Client: Which surface does my minibinder cover on this bacterial Roadblock/LC7 domain-containing protein?

The target: MIFQTVLDEIVQRAEGVLGVVIMGMDGIAIGEHIVDPSCSIQTVGIEYATAIKSIQNAAGSLSAGDVHEVIINTTSNVILLRLITPEYFVALAMTPDGNHGKARYLLRMAMPQLVEEFR

The starting binder: NPDGRTYVYAYVDTEEERKKKTEKDYNKYPPAFTFILHPSGRLTAVGVTTPDPDLAARAKKYFGLQ

In silico complex, binder last:
């Protein structure tokens, strides 16, 4: 499965990843890779989907362009979120000391492959 | 975060801007709309940073920032 292969590669190449999920704005996960069993990326992804939709609506109202990347700094972790389509996103949880720049880059480089699966 | 809050940074850019970035550029935080995400799921806008002064003004008015 292309989704799983892409997620596995990101986790292999990025250090500090706790978990990663591909999820729709409806809260349904279509792929995941959990590194730390205490990572609840799917549960928090549902909450983030609502926030992302609100931000997308604001960007539209402001004629600000499309939302492509959202970074969420929680009390414990950093969530790197990148939109695949307006309806689907990848969310990756990392420790604060992880290499966030590399993970952001790897997520961006994965987008052409992922976008193709939603055509 | 030391203040116990969840901060959300939302980036809007163009395909052309994204194509120009290299891996090293991803170590920098670009301009963003900044929010606090409350436990209820509600967002409160707390900042706008963009090199486009017209967009900054419109966004501050839209979000009620000063």
């Amino acid at each position: 499965m292309i989704f799983q292969t892409v997620l596995d590669e990101i986790v292999q190449r990025a250090e500090g990843v706790l978990g990663v999920v591909i999820m729709g704005m409806d809260g349904i996960a279509i792929g995941e890779h959990i590194v730390d069993p205490s990572c609840s990326i799917q549960t928090v992804g549902i909450e983030y989907a609502t926030a992302i939709k609100s931000i997308q609506n604001a960007a539209g109202s402001l004629s600000a362009g499309d939302v492509h990347e959202v970074i969420i700094n929680t009390t414990s972790n950093v969530i790197l979120l990148r939109l695949i389509t307006p309806e689907y996103f990848v969310a990756l949880a990392m420790t604060p000391d992880g290499n966030h720049g590399k993970a952001r880059y790897l997520l961006r480089m994965a987008m052409p492959q992922l976008v193709e699966e939603f055509r | 975060n030391p203040d116990g809050r969840t901060y959300v940074y939302a980036y809007v850019d163009t395909e052309e801007e994204r194509k120009k970035k290299t891996e090293k550029d991803y170590n920098k935080y670009p301009p963003a709309f900044t929010f606090i995400l409350h436990p209820s799921g509600r967002l409160t806008a707390v900042g706008v940073t963009t090199p486009d002064p017209d967009l900054a003004a419109r966004a501050k008015k839209y979000f009620g920032l000063q």

Consultant: It pairs with an exposed target strand, covers a neighboring, largely hydrophobic helix face, and reaches a helix bearing basic residues. Every structure and binding effect we discuss is a computational prediction, not a measurement.

Client: In the binder, His38 has no stable contact, Leu55 touches target Ala64, and Arg58 hydrogen-bonds to target Leu62's backbone. Do H38N, L55V and R58T together weaken the interaction?

Consultant: Yes, they are predicted to, so the starting design stays. Thr58 touches target Leu62 without the hydrogen bond, and Val55 only grazes that residue. The shorter side chains may lack reach.

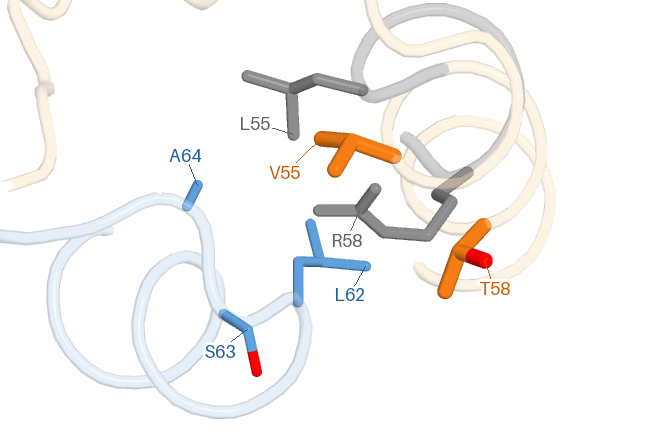
L55V and R58T near target Leu62, Ser63 and Ala64, with old side chains gray, new ones orange and target residues blue. These views use one predicted model apiece and draw its polar contacts as dashes; some don't hold up in repeat predictions, and the text doesn't count them.

Client: Glu17, in the binder's first helix, has no steady partner. Would E17Y make a stronger or weaker candidate?

Consultant: Much stronger, the prediction suggests, and it becomes the best design so far. Tyr17 has no steady partner either, so its contacts don't explain the gain. The effect may be indirect, since binder Tyr11 and Asp13 now touch target His68.

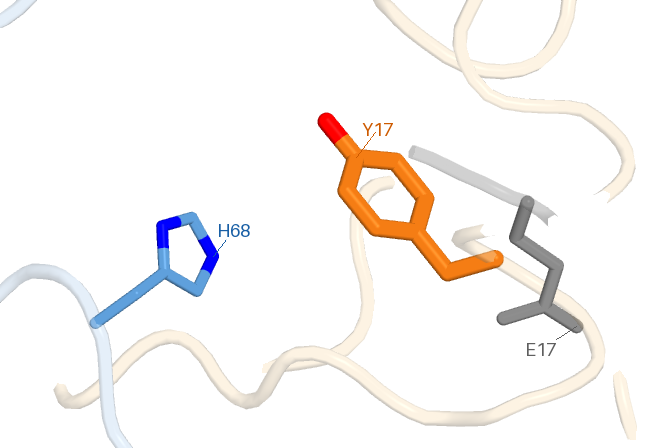
E17Y near target His68, with the old binder laid onto the new pose.

Client: Binder Gly4 grazes target Thr75, Phe33 rests on target Leu62 and Ala64, and Leu43 on target Ala51 and Ile55. Is adding G4L, F33Y and L43F harmful or helpful?

Consultant: Harmful, by prediction, so they are dropped. Leu4 settles against target Thr75 and Phe43 adds target Ser54, but Tyr33 hardly touches anything. Its hydroxyl may suit that nonpolar patch poorly, though no substitution is isolated.

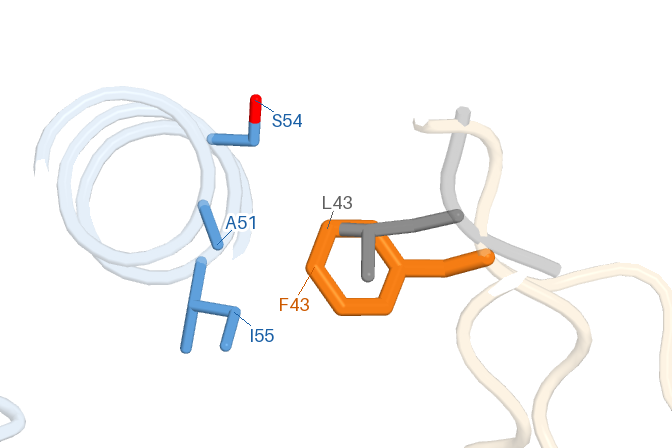
L43F beside target Ala51, Ser54 and Ile55.

Client: Binder loop residue Thr14 touches target Ala64. Would T14D hurt the grip?

Consultant: No, predicted binding holds steady, and Thr14 stays. Asp14 has no lasting contact, suggesting that this one is dispensable or offset by new contacts from binder Tyr17.

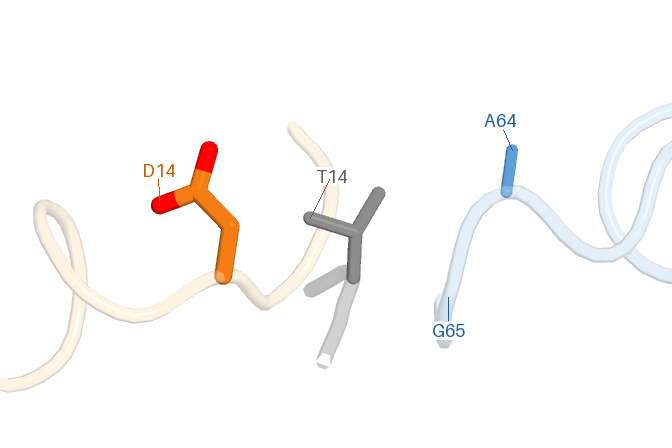
T14D near target Ala64 and Gly65.

Client: Binder Val12 meets the target loop at Ala64, Asp66 and Val67, while binder Lys20 and Glu23 lack steady partners. Would V12L, K20L and E23A give a stronger or weaker binder?

Consultant: Stronger, as modelled, and all three join E17Y in the best design so far. Leu12 keeps target Ala64, Leu20's backbone hydrogen-bonds to target Arg108, and Ala23 lies against target Gly101 and Lys102. Shedding two long, charged side chains may let the binder approach that helix, but the credit is shared.

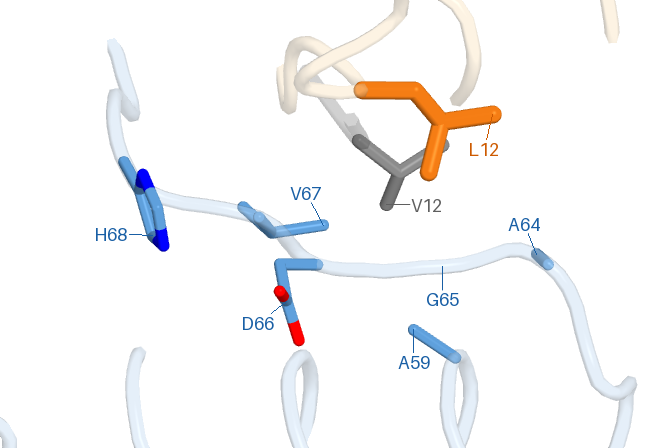
V12L beside target Ala59 and the loop from Ala64 to His68.

Client: On the binder's strands, Thr6, Val8 and Phe33 touch target Thr74, Ile72 and Leu62, respectively. Do T6S, V8P and F33V weaken the interaction?

Consultant: Yes, severely in the prediction, and no reliable pose emerges. Proline lacks a backbone amide hydrogen and probably disrupts the pairing strand, although the other substitutions may contribute.

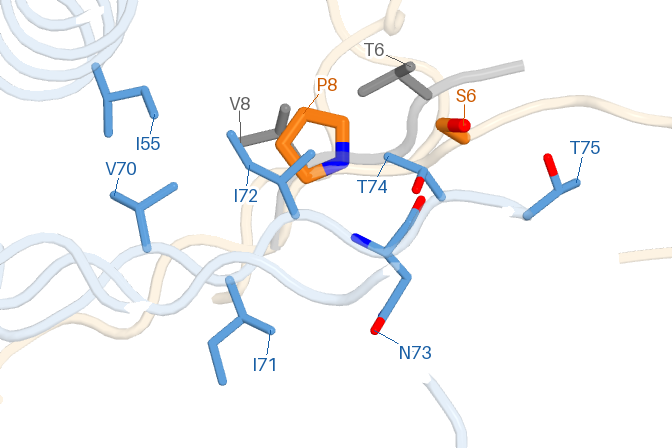
T6S and V8P with target Ile55 and Val70 through Thr75.

Client: Binder Lys21 brushes target Tyr105, Leu43 covers target Ala51 and Ile55, and Arg58 bonds to target Leu62's backbone. Is a K21L, L43K, R58E mutant stronger or weaker?

Consultant: Far weaker, it seems from the model. Leu21 engages target Arg108, but Glu58 loses the backbone bond, and Lys43 trades its nonpolar contacts for a hydrogen bond to target Ser54. A charge beside that hydrophobic patch is plausibly costly.

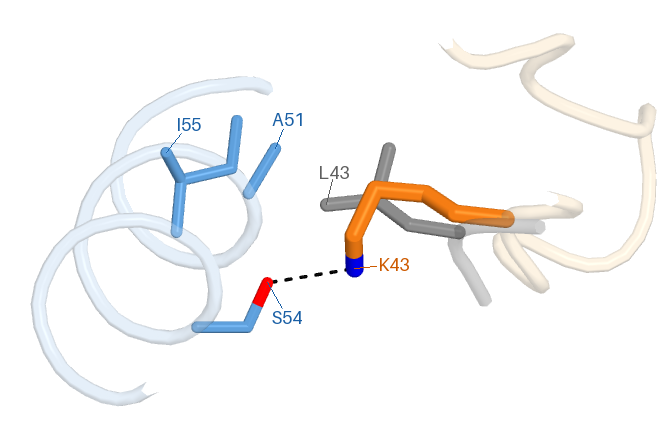
L43K beside target Ala51, Ser54 and Ile55.

Client: His38, on the binder's second strand, has no regular contact. Is H38D harmful or helpful?

Consultant: Neither, by prediction, so it isn't kept. Asp38 also stays off the target, which probably explains the tolerance.

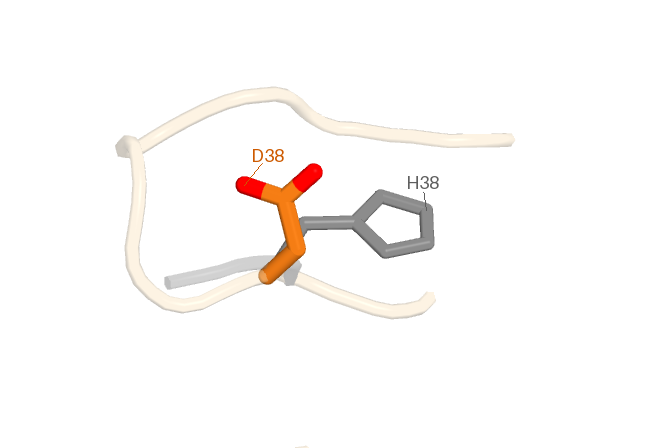
H38D, with no target residue close enough to draw.

Client: Would K21S alone hurt the grip, given that the loop lysine only skims target Tyr105?

Consultant: Yes, it is expected to weaken binding. Ser21 has no stable contact, which explains little. The loop may shift, since binder Tyr11 leaves target Arg104 and binder Asp13 loses its hydrogen bond to target His68.

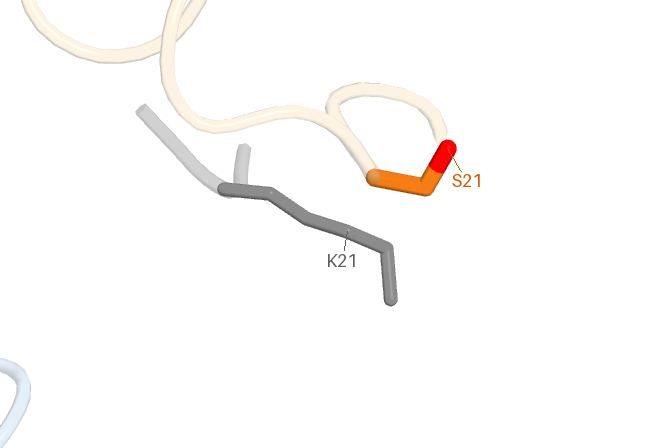
K21S, with the old binder laid onto the new pose and no target residue nearby.

Client: Asn27, in the binder's second helix, hydrogen-bonds to target Gly101's backbone. Would you call N27D stronger or weaker?

Consultant: Neither; computed binding is comparable, and Asn27 stays. Aspartate keeps that bond, presumably because its similar shape puts an acceptor in the same place.

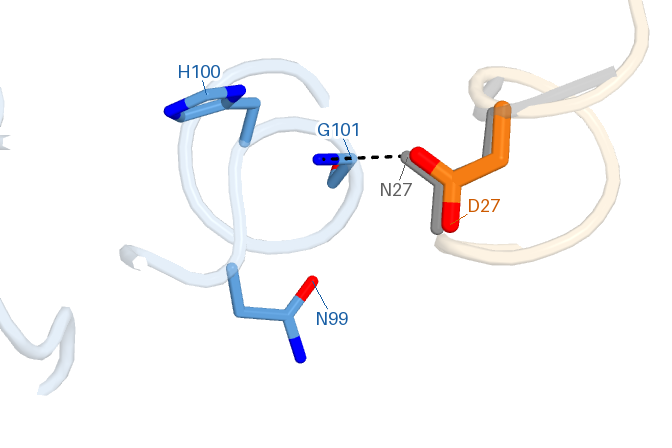
N27D near target Asn99, His100 and Gly101.

Client: Binder Gly4 and Lys21 graze target Thr75 and Tyr105, respectively, while binder Phe63 covers target Ala58 and Leu62. Do G4T, K21M and F63V weaken the interaction?

Consultant: Yes, the predicted loss is large. Thr4 and Met21 remain peripheral, Val63 makes no steady contact, and binder Ala59 also leaves target Leu62. Losing the ring over this hydrophobic surface is the likeliest cause, though it isn't isolated.

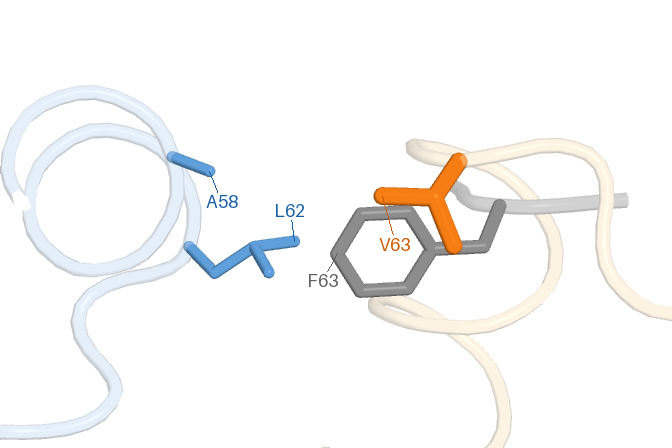
F63V beside target Ala58 and Leu62.

Client: Binder Tyr26 lies against target Gly101, Arg104 and Tyr105, hydrogen-bonding to target Arg108 and, through its backbone, to Arg104. Is Y26T a stronger or weaker candidate?

Consultant: Weaker, as modelled. Thr26 retains none of these contacts, probably because it is too short to span that helix face.

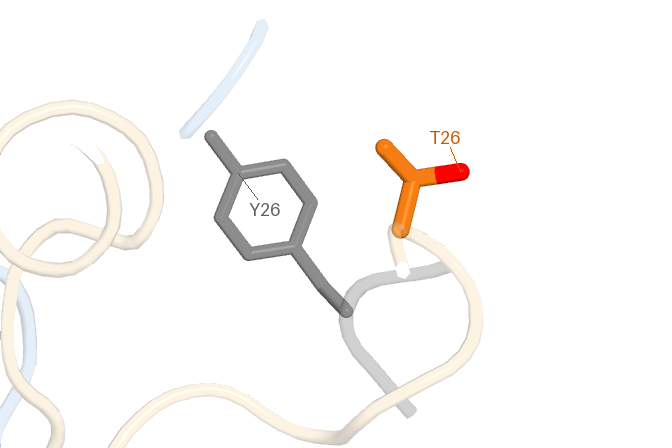
Y26T, with the old binder laid onto the new pose and no target residue within range.

Client: Binder Leu12 touches target Ala64, Ala23 meets target Gly101 and Lys102, and Tyr29 has no steady partner. Are L12F, A23Y and Y29G harmful or helpful?

Consultant: Very harmful, the prediction says. Yet Phe12 reaches target Ile55, Ala59, Ala64 and Val67, and Tyr23 touches target Lys102 and Tyr105, so their contacts don't explain it. The rings may crowd the interface, or glycine may loosen the binder's loop.

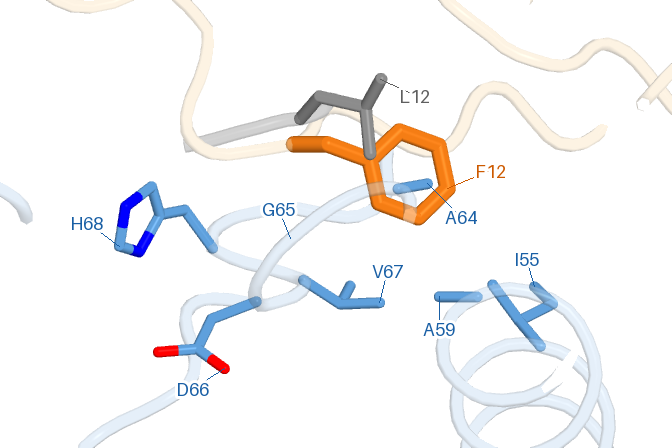
L12F among target Ile55, Ala59 and Ala64 through His68.

Client: Binder Arg18's backbone bonds to target Arg108, Lys21 skims target Tyr105, and Tyr26 spans that same helix. Would R18H, K21Q and Y26S hurt the grip?

Consultant: Yes, predicted binding weakens. His18 loses the bond, while Gln21 and Ser26 make only glancing contacts. This fits the earlier losses from replacing Lys21 or Tyr26 alone.

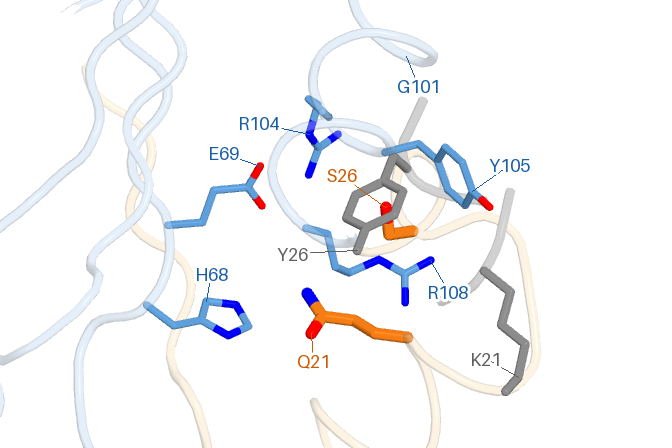
Y26S and K21Q near target His68, Glu69, Gly101, Arg104, Tyr105 and Arg108.

Client: Binder Leu12 touches target Ala64, Leu20's backbone bonds to target Arg108, and Lys21 brushes target Tyr105. Would L12A, L20Q and K21V give a stronger or weaker binder?

Consultant: Weaker, by computation. Ala12 touches target Val67 instead, Gln20 and Val21 lack stable contacts, and binder Asp13 loses its backbone bond to target Asp66. Both binder loops may sit less snugly.

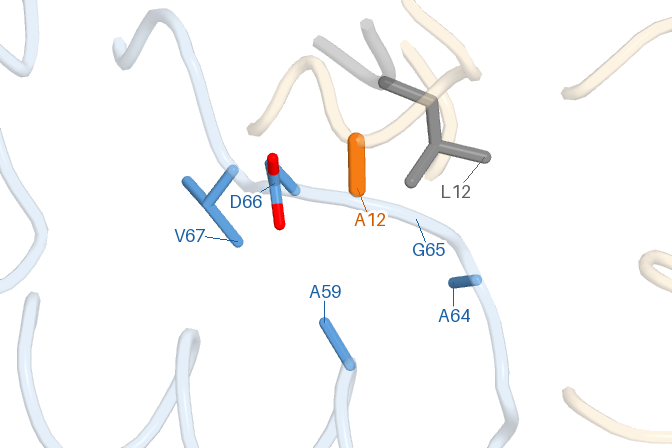
L12A near target Ala59 and Ala64 through Val67.

Client: Binder Pro51 sits in a loop without a steady target contact. Is P51K harmful or helpful?

Consultant: Neither, as predicted, so it isn't adopted. Lys51 finds no partner either, probably being too far from the target.

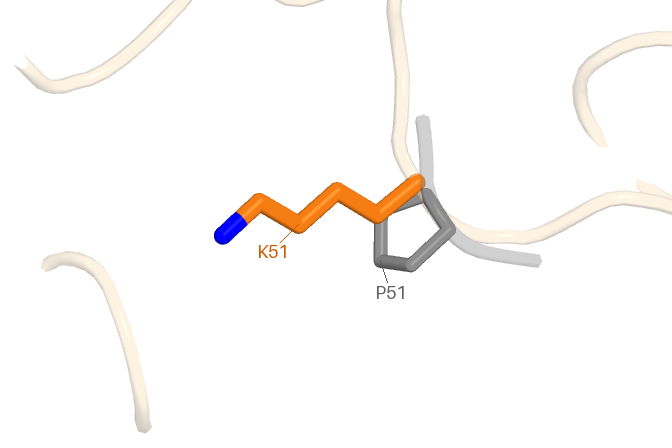
P51K, with no target residue close enough to draw.

Client: Which design is best overall?

Consultant: The mutant carrying V12L, E17Y, K20L and E23A, predicted to bind far better than the start, with a confidently modelled interface: NPDGRTYVYAYLDTEEYRKLKTAKDYNKYPPAFTFILHPSGRLTAVGVTTPDPDLAARAKKYFGLQ

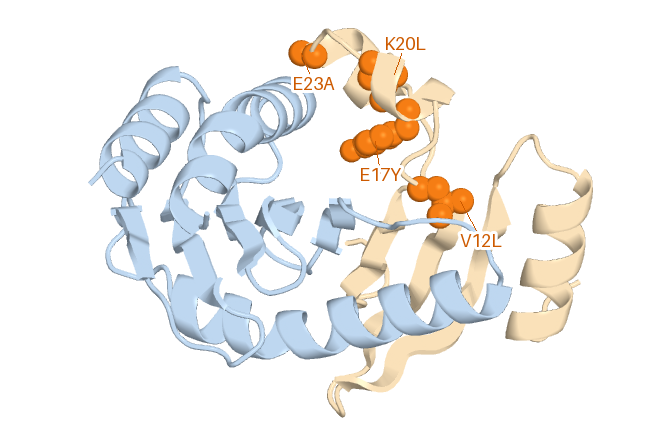
The final complex, with the target pale blue, the binder pale orange and the substituted side chains as orange spheres.

Client: What does this target want from a binder?

Consultant: The predictions favor an unbroken strand, with binder Tyr7, Tyr9 and Tyr11 pairing through their backbones with target Asn73, Ile71 and Glu69. They favor hydrophobic cover, from binder Phe33 and Phe63 on target Leu62 and from binder Leu43 on target Ala51 and Ile55, with binder Arg58 reaching the target backbone.

Along the target's basic helix, they favor the binder's aromatic Tyr26, a retained Lys21, and Leu20 with a small Ala23, that pair being supported only as a group with Leu12. They also favor binder Tyr17, which in the final model hydrogen-bonds to target Glu69 and Arg82.

They disfavor serine at binder position 21 and small side chains at 26. On the less certain evidence of combined substitutions, avoid proline in the pairing strand, charge at 43, a smaller residue at 63, and bulky rings at 12 and 23 alongside glycine at 29.